# Shaping a minibinder against a BsaWI domain protein

The target was the BsaWI restriction endonuclease type 2 domain-containing protein from Hydrogenothermaceae.

Target sequence: MIKKRQSRATKEGGAKEEEVKYLLLEDKTIQKNFLIGKPSEVLKNKSELYIHYNKEKAMIDADICIVRKKDNKLVCVVSVKKSFRERGAQTAYWAIKIKEYNKDYKYILATPDVDKELFNPVEPKRKRKWRIILPHECDAVFIYSYKGKVYKENNFYVGDEYLKDYIRRLL

Starting minibinder: NPRKDEFIDQMNDRFDRFLATPAARSPLKVRRAAAALGGADILYDNALEDGLDKDPVFDNSIASFDALLARLRQ

In silico complex, binder last:
Amino acid sequence: MIKKRQSRATKEGGAKEEEVKYLLLEDKTIQKNFLIGKPSEVLKNKSELYIHYNKEKAMIDADICIVRKKDNKLVCVVSVKKSFRERGAQTAYWAIKIKEYNKDYKYILATPDVDKELFNPVEPKRKRKWRIILPHECDAVFIYSYKGKVYKENNFYVGDEYLKDYIRRLL
Amino acid sequence: NPRKDEFIDQMNDRFDRFLATPAARSPLKVRRAAAALGGADILYDNALEDGLDKDPVFDNSIASFDALLARLRQ
């Protein structure tokens, strides 16, 4: 067992989750009205994160949970992904299952898109498979590594202000 | 893990080839294929985490995905 250093993927995933959390908390309206963090940080229990198969259950991939303070309701779950080699399909799987089981919260994808898998600024309309599939299956997809509002198409958003806008609208 | 990389590559290759077929014009067929791909990736990760023999998971997942994709192309 490698205890000295967690895998680079796990460590880097945790850093990206914190990046999204603090990006959202920079917004004073969001900070005032929402609890944002890992499931264990913001939920009394994780029951809403489970899909039930008769007497068995599976926990969804929930990197960041967003709880509205005024009614203590889980309103959004964020999947935070750095790259999409296998994580694109996994995110699609959970988005599909969440909708199948009629969960009451939004399921969105946030990514810095470091490999430009979803968005090429030189060719913003060029669509590879996960650019097509993920905005359809998730409630929305956000590339937060760009400042402001750079590009949008249906449920696909490029710019950190789009992500902040989306969360503010959940008030 | 080279064996996991091989699994992901083989599954992605099959999915990419399916997406190039006329069947992929159906959003429902694409959804079914994408869910099966994601589910197989999760199953393989769970087998790795649990220390299980991954060769049967590898082979069965490939065979099941091939069968699904063939059925969706009908």
């Amino acid at each position: 067992m490698i205890k000295k250093r967690q895998s680079r993927a796990t460590k880097e995933g945790g850093a990206k989750e914190e990046e999204v959390k603090y990006l959202l908390l920079e917004d004073k309206t969001i900070q005032k009205n929402f609890l944002i963090g890992k499931p264990s940080e913001v939920l009394k229990n994780k029951s809403e994160l489970y899909i039930h198969y008769n007497k068995e259950k599976a926990m969804i991939d929930a990197d960041i949970c967003i709880v509205r303070k005024k009614d203590n309701k889980l309103v959004c779950v964020v999947s935070v992904k750095k790259s999409f080699r296998e994580r694109g399909a996994q995110t699609a799987y959970w988005a599909i299952k969440i909708k199948e089981y009629n969960k009451d919260y939004k399921y969105i994808l946030a990514t810095p898109d470091v490999d430009k898998e979803l968005f090429n600024p030189v060719e913003p309309k060029r669509k590879r498979k996960w650019r097509i599939i993920l905005p359809h299956e998730c409630d929305a997809v956000f590339i937060y590594s760009y400042k402001g509002k750079v590009y949008k198409e249906n449920n696909f958003y490029v710019g950190d202000e789009y992500l902040k806008d989306y969360i503010r609208r959940l008030l | 893990n080279p064996r996991k990389d091989e699994f992901i590559d083989q599954m992605n290759d099959r999915f990419d080839r399916f997406l190039a077929t006329p069947a992929a014009r159906s959003p429902l067929k694409v959804r079914r294929a994408a869910a099966a791909l994601g589910g197989a990736d999760i199953l393989y990760d769970n087998a790795l985490e649990d220390g299980l023999d991954k060769d049967p998971v590898f082979d069965n997942s490939i065979a099941s995905f091939d069968a699904l994709l063939a059925r969706l192309r009908q």

Every structure and every effect on binding described here came from a prediction model, not from measurement.

## Polar contacts on the binder's second helix

The first candidate carried D45N, at a binder aspartate that hydrogen-bonded to target Gln90. Computed binding went down sharply. Asn45 only grazed Gln90, and binder Asp5 lost a backbone hydrogen bond with target Arg85. Since asparagine is nearly the same shape as aspartate, the missing negative charge was the likely cause. The starting design remained the current lead.

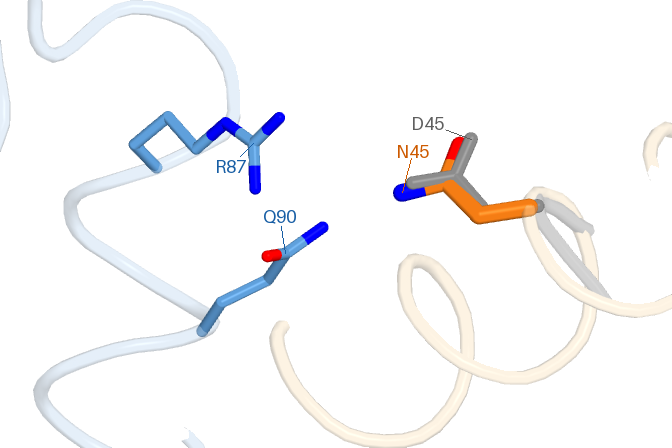
D45N beside target Arg87 and Gln90, with the old side chain in gray, the new one in orange and target residues in blue. Throughout, dashed lines are the polar contacts of just the one model drawn; only those that persist from model to model count as bonds in the text.

R31H replaced an arginine that lay against target Ile96, hydrogen-bonded to His136 and formed a salt bridge with Glu137. It was predicted to weaken binding greatly. His31 still touched Ile96 and hydrogen-bonded to Glu137, but the salt bridge and the His136 bond were gone. Histidine probably lacked the necessary reach and charge.

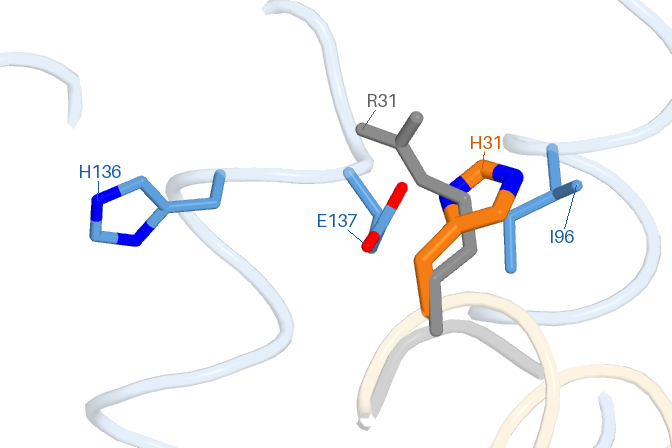
R31H with target Ile96, His136 and Glu137.

D45E lengthened the acidic side chain that bonded to target Gln90. Computed binding hardly moved, and the substitution was not kept. Glu45 preserved the hydrogen bond and added a salt bridge with target Arg87. Set beside D45N, this suggested that charge mattered more here than length.

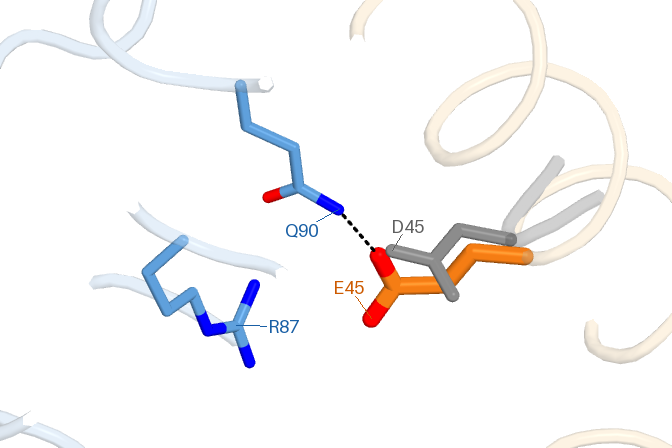
D45E with target Arg87 and Gln90.

## The target surface around Tyr93 and Ile96

Binder Ala35 rested on target Ile96, and A35I gave it a larger, branched side chain. This candidate was a much poorer predicted binder. Ile35 reached target Tyr93 as well as Ile96, but binder Asp5 and Ile8 lost contacts with target Arg85. The bulk may have shifted the binder at the expense of its first helix.

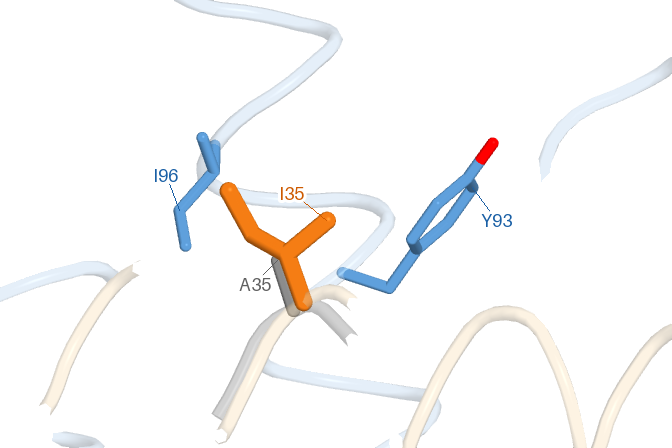
A35I with target Tyr93 and Ile96.

G38I put a side chain on a glycine that just brushed target Ala89, Gln90 and Tyr93. It was predicted to impair binding severely. The binder could no longer be placed reliably on the target, possibly because the helices ran too close here to admit isoleucine.

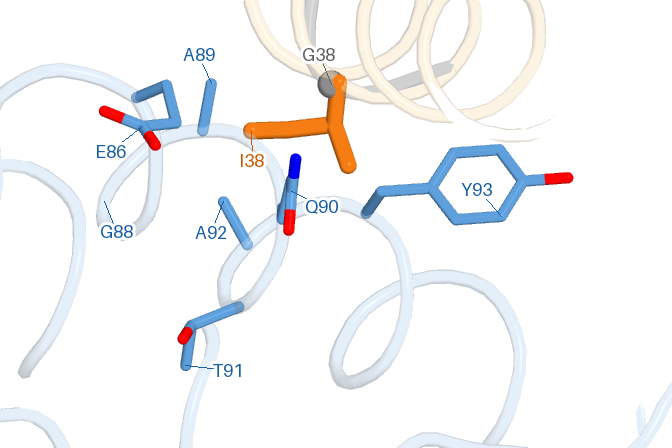
G38I, laid onto the earlier design's pose, among target residues including Ala89, Gln90 and Tyr93.

G38M offered the same three target residues a flexible, unbranched methionine in place of glycine. Computed binding fell steeply. Again no dependable arrangement emerged, which suggested that flexibility could not make up for added volume.

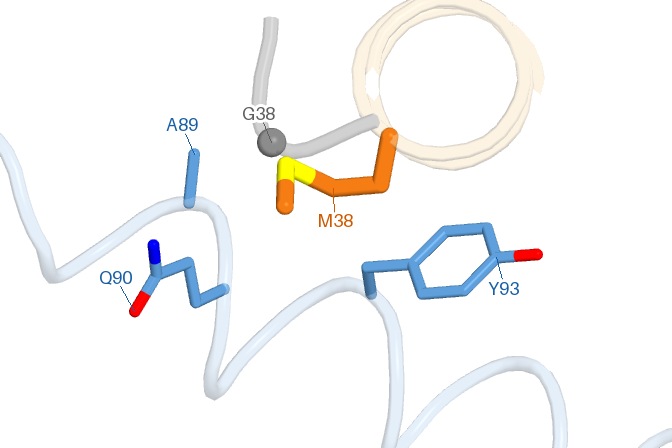
G38M with target Ala89, Gln90 and Tyr93.

A35M introduced methionine at the alanine touching target Ile96. The candidate was expected to be a weaker binder, though the penalty was smaller than with isoleucine. Met35 contacted target Tyr93 and Ile96, while binder Asp5, Ile8 and Asp9 each lost an interaction with target Arg85. A flexible chain perhaps relieved part of the crowding.

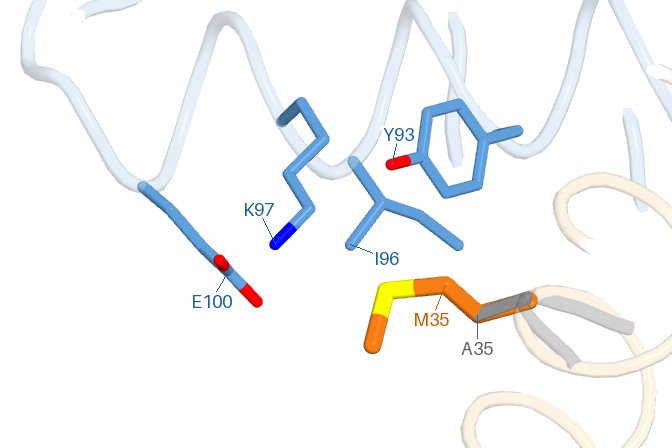
A35M with target Tyr93, Ile96, Lys97 and Glu100.

## Target contacts across both binder helices

On the first helix, D16N neutralized an aspartate that formed a salt bridge with target Lys129. The substitution was predicted to weaken binding substantially. Asn16 still hydrogen-bonded to the lysine, so the attraction between opposite charges seemed to be the valuable part of the contact.

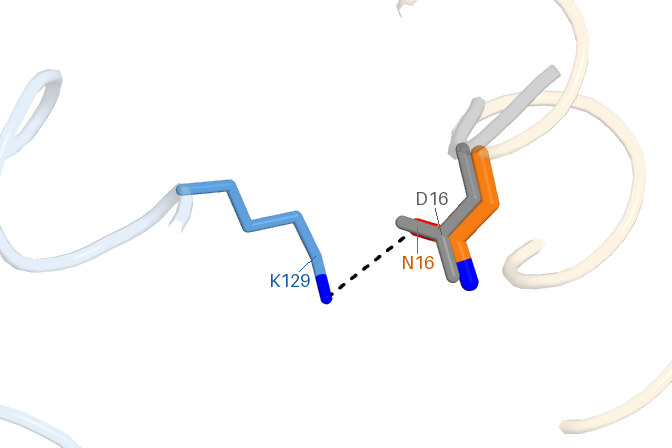
D16N with target Lys129.

On the second helix, G38V placed valine at the glycine skimming target Ala89, Gln90 and Tyr93. The result was a far poorer predicted binder. Like the other two substitutions here, it gave no trustworthy bound structure, implying that even valine exceeded the available room.

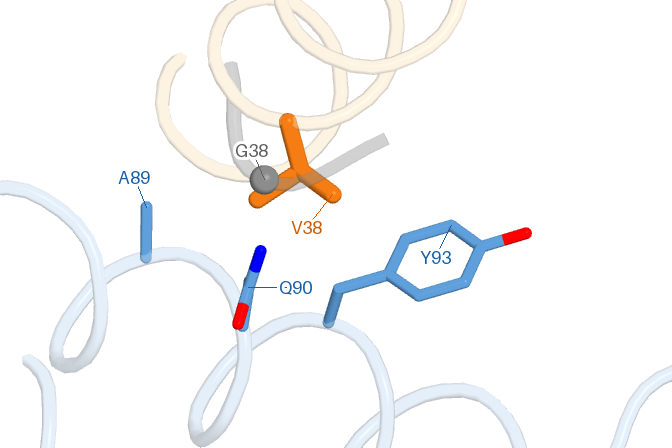
G38V with target Ala89, Gln90 and Tyr93.

I8Y exchanged an isoleucine nestled against target Arg85 and Glu86 for an aromatic residue. Computed binding went down. Tyr8 left both partners and made only glancing contact with target Gln90. The ring probably could not fit where isoleucine had met those side chains.

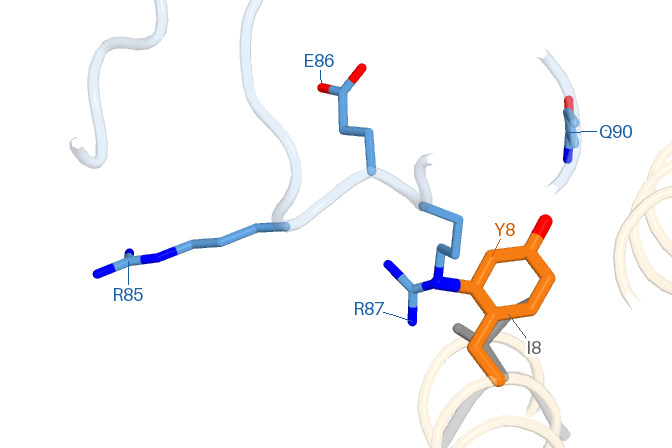
I8Y with target Arg85, Glu86, Arg87 and Gln90.

R31M put a long, neutral side chain in place of the arginine that engaged target Ile96, His136 and Glu137. It was predicted to impair binding heavily. Met31 kept only the Ile96 contact and, as with histidine, binder Asp5 and Ile8 let go of target Arg85. Length without positive charge was apparently not enough.

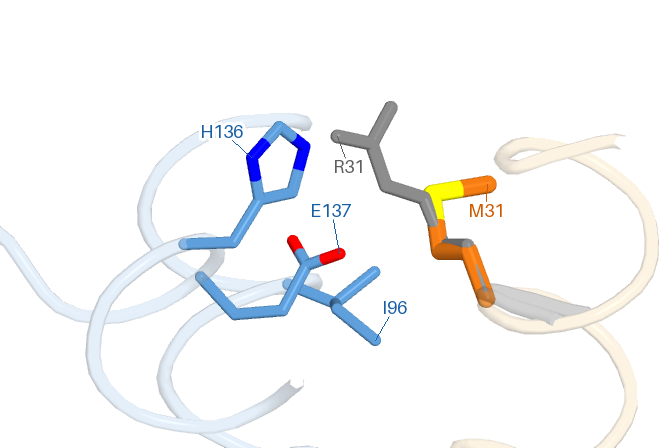
R31M with target Ile96, His136 and Glu137.

Binder Gly39 made only slight contact with target Tyr93, and G39V enlarged it. This candidate was expected to be a much weaker binder, so the starting design was still the current lead. Val39 settled against Tyr93, but binder Asp5 lost its backbone hydrogen bond with target Arg85, and Ile8 lost its packing there. As at position 35, a local gain seemed to disturb a distant contact.

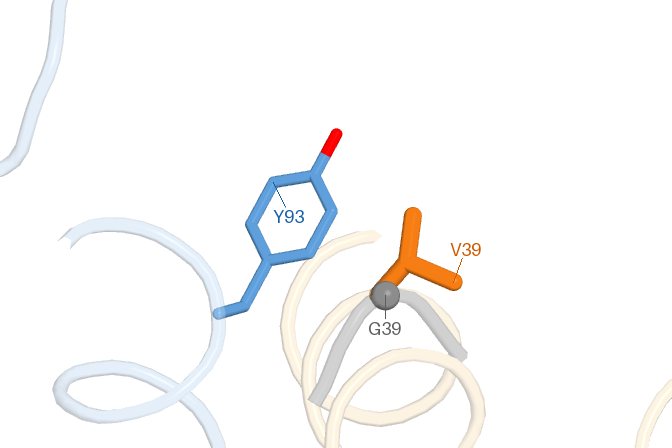
G39V with target Tyr93.

## The target surface around Ala89 and Gln90

A34V added two methyl groups to an alanine that scarcely reached target Ala89 and Ile133. It was predicted to strengthen binding, and the candidate became the current lead. Val34 sat against target Ala89, Ala92, Trp130 and Ile133, although binder Leu37 gave up its contact with Trp130. Valine probably filled a hydrophobic hollow that alanine had left partly empty.

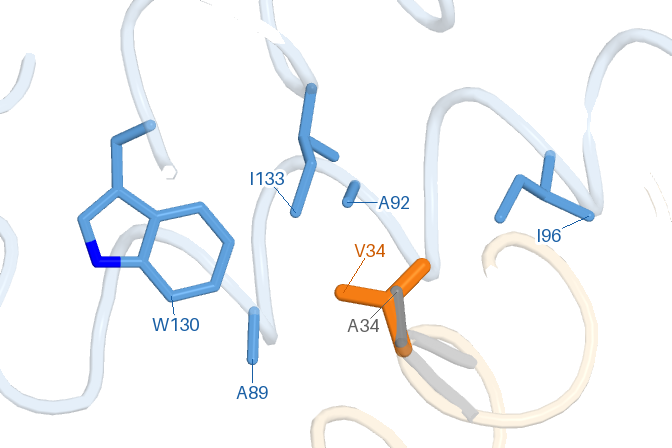
A34V with target Ala89, Ala92, Ile96, Trp130 and Ile133.

With Val34 in place, D45P removed the aspartate that hydrogen-bonded to target Gln90. Computed binding dropped relative to the current lead. Pro45 made no lasting contact with the target, while binder Asp41 picked up contacts with target Glu86 and Gln90. Losing the acid was again a plausible cause, and proline can also distort a helix. The contacts did not clearly explain why the penalty was milder than for D45N.

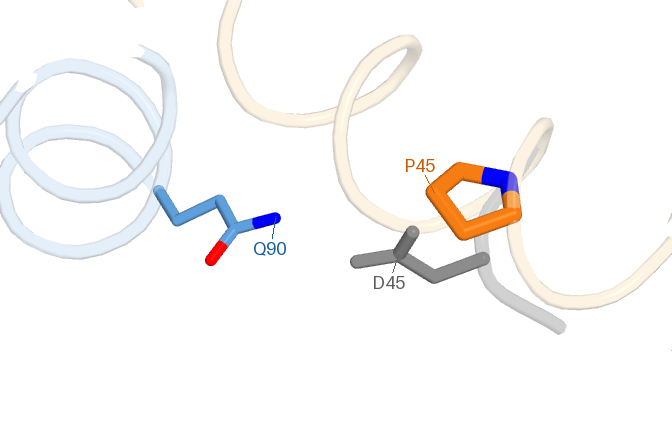
D45P with target Gln90.

V34F put an aromatic ring where valine touched target Ala89, Ala92, Trp130 and Ile133. The candidate was a far poorer predicted binder, and valine stayed. Phe34 lost Ala89 and Trp130 and reached target Ile96 and Glu137 instead. The salt bridges from binder Lys4 to target Glu86 and from binder Asp5 to target Arg85 also broke. The ring was most likely too large for the hollow.

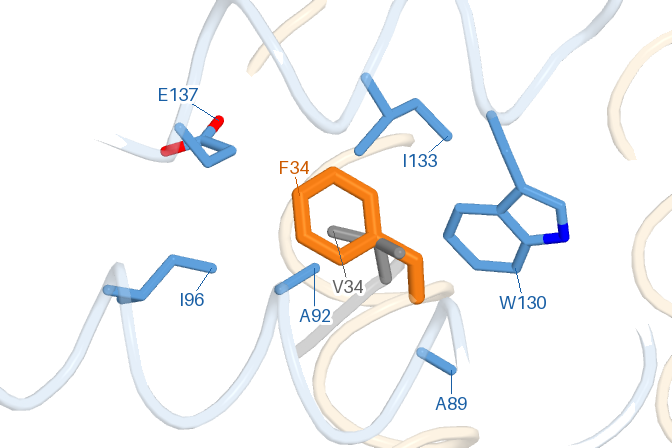
V34F with target Ala89, Ala92, Ile96, Trp130, Ile133 and Glu137.

D41F put the same ring in place of an aspartate that leaned on target Gln90. Computed binding went up, and this candidate, carrying Val34 and Phe41, became the current lead. Phe41 spread across target Glu86, Ala89 and Gln90, and binder Asp5 gained packing against target Arg85. Broader surface burial probably helped, as may the removal of a negative charge near Glu86.

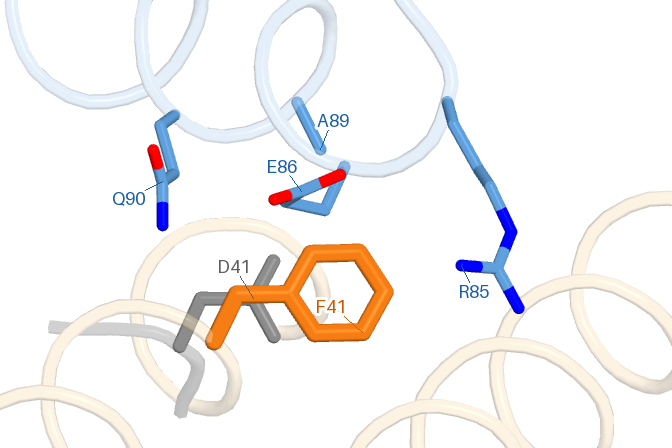
D41F with target Arg85, Glu86, Ala89 and Gln90.

## The first helix at target Arg85 and Glu86

I8V trimmed one carbon from the isoleucine lying against target Arg85 and Glu86. Predicted binding was essentially unchanged, and the current lead kept Ile8. Val8 held both contacts, although binder Phe15 lost its contact with target Trp130. Unlike tyrosine, a compact aliphatic residue seemed able to do the same job.

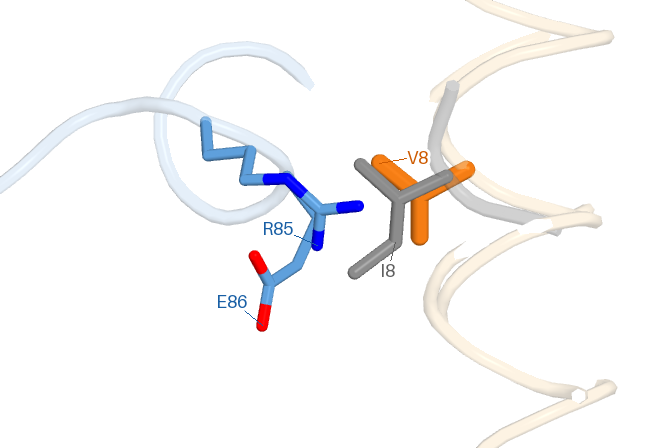
I8V with target Arg85 and Glu86.

## The interface as a whole

The best design combined A34V and D41F. It was expected to be a much stronger binder than the starting design, and its interface was modelled with confidence.

Final sequence: NPRKDEFIDQMNDRFDRFLATPAARSPLKVRRAVAALGGAFILYDNALEDGLDKDPVFDNSIASFDALLARLRQ

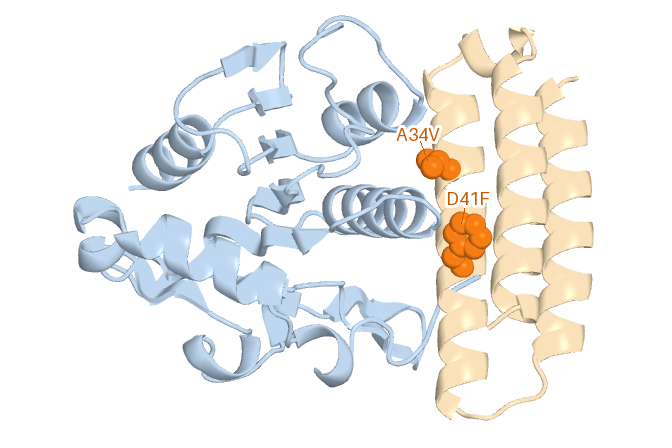
The final complex, with the target in pale blue, the binder in pale orange and the side chains that differ from the start as orange spheres.

The predictions favored added hydrophobic contact at two binder positions. Position 34 was best served by valine, which fitted among target Ala89, Ala92, Trp130 and Ile133 where alanine appeared too small and phenylalanine too large. Position 41 preferred phenylalanine to aspartate over target Glu86, Ala89 and Gln90.

They also favored keeping the binder's charges: Asp16 facing target Lys129, Arg31 facing target Glu137, and either acid at position 45 facing target Gln90. Position 8 accepted isoleucine or valine. Binder Lys4, Asp5, Asp9 and Asn12 supplied polar contacts to target Arg85 and Glu86, and binder Phe15 and Ile42 supplied further packing, but none of these was varied.

The changes to avoid, according to the predictions, were neutralizing positions 16, 31 or 45, placing tyrosine at position 8, and enlarging binder Ala35, Gly38 or Gly39. Those small residues probably let the second helix lie close to the target while the first kept its hold on target Arg85.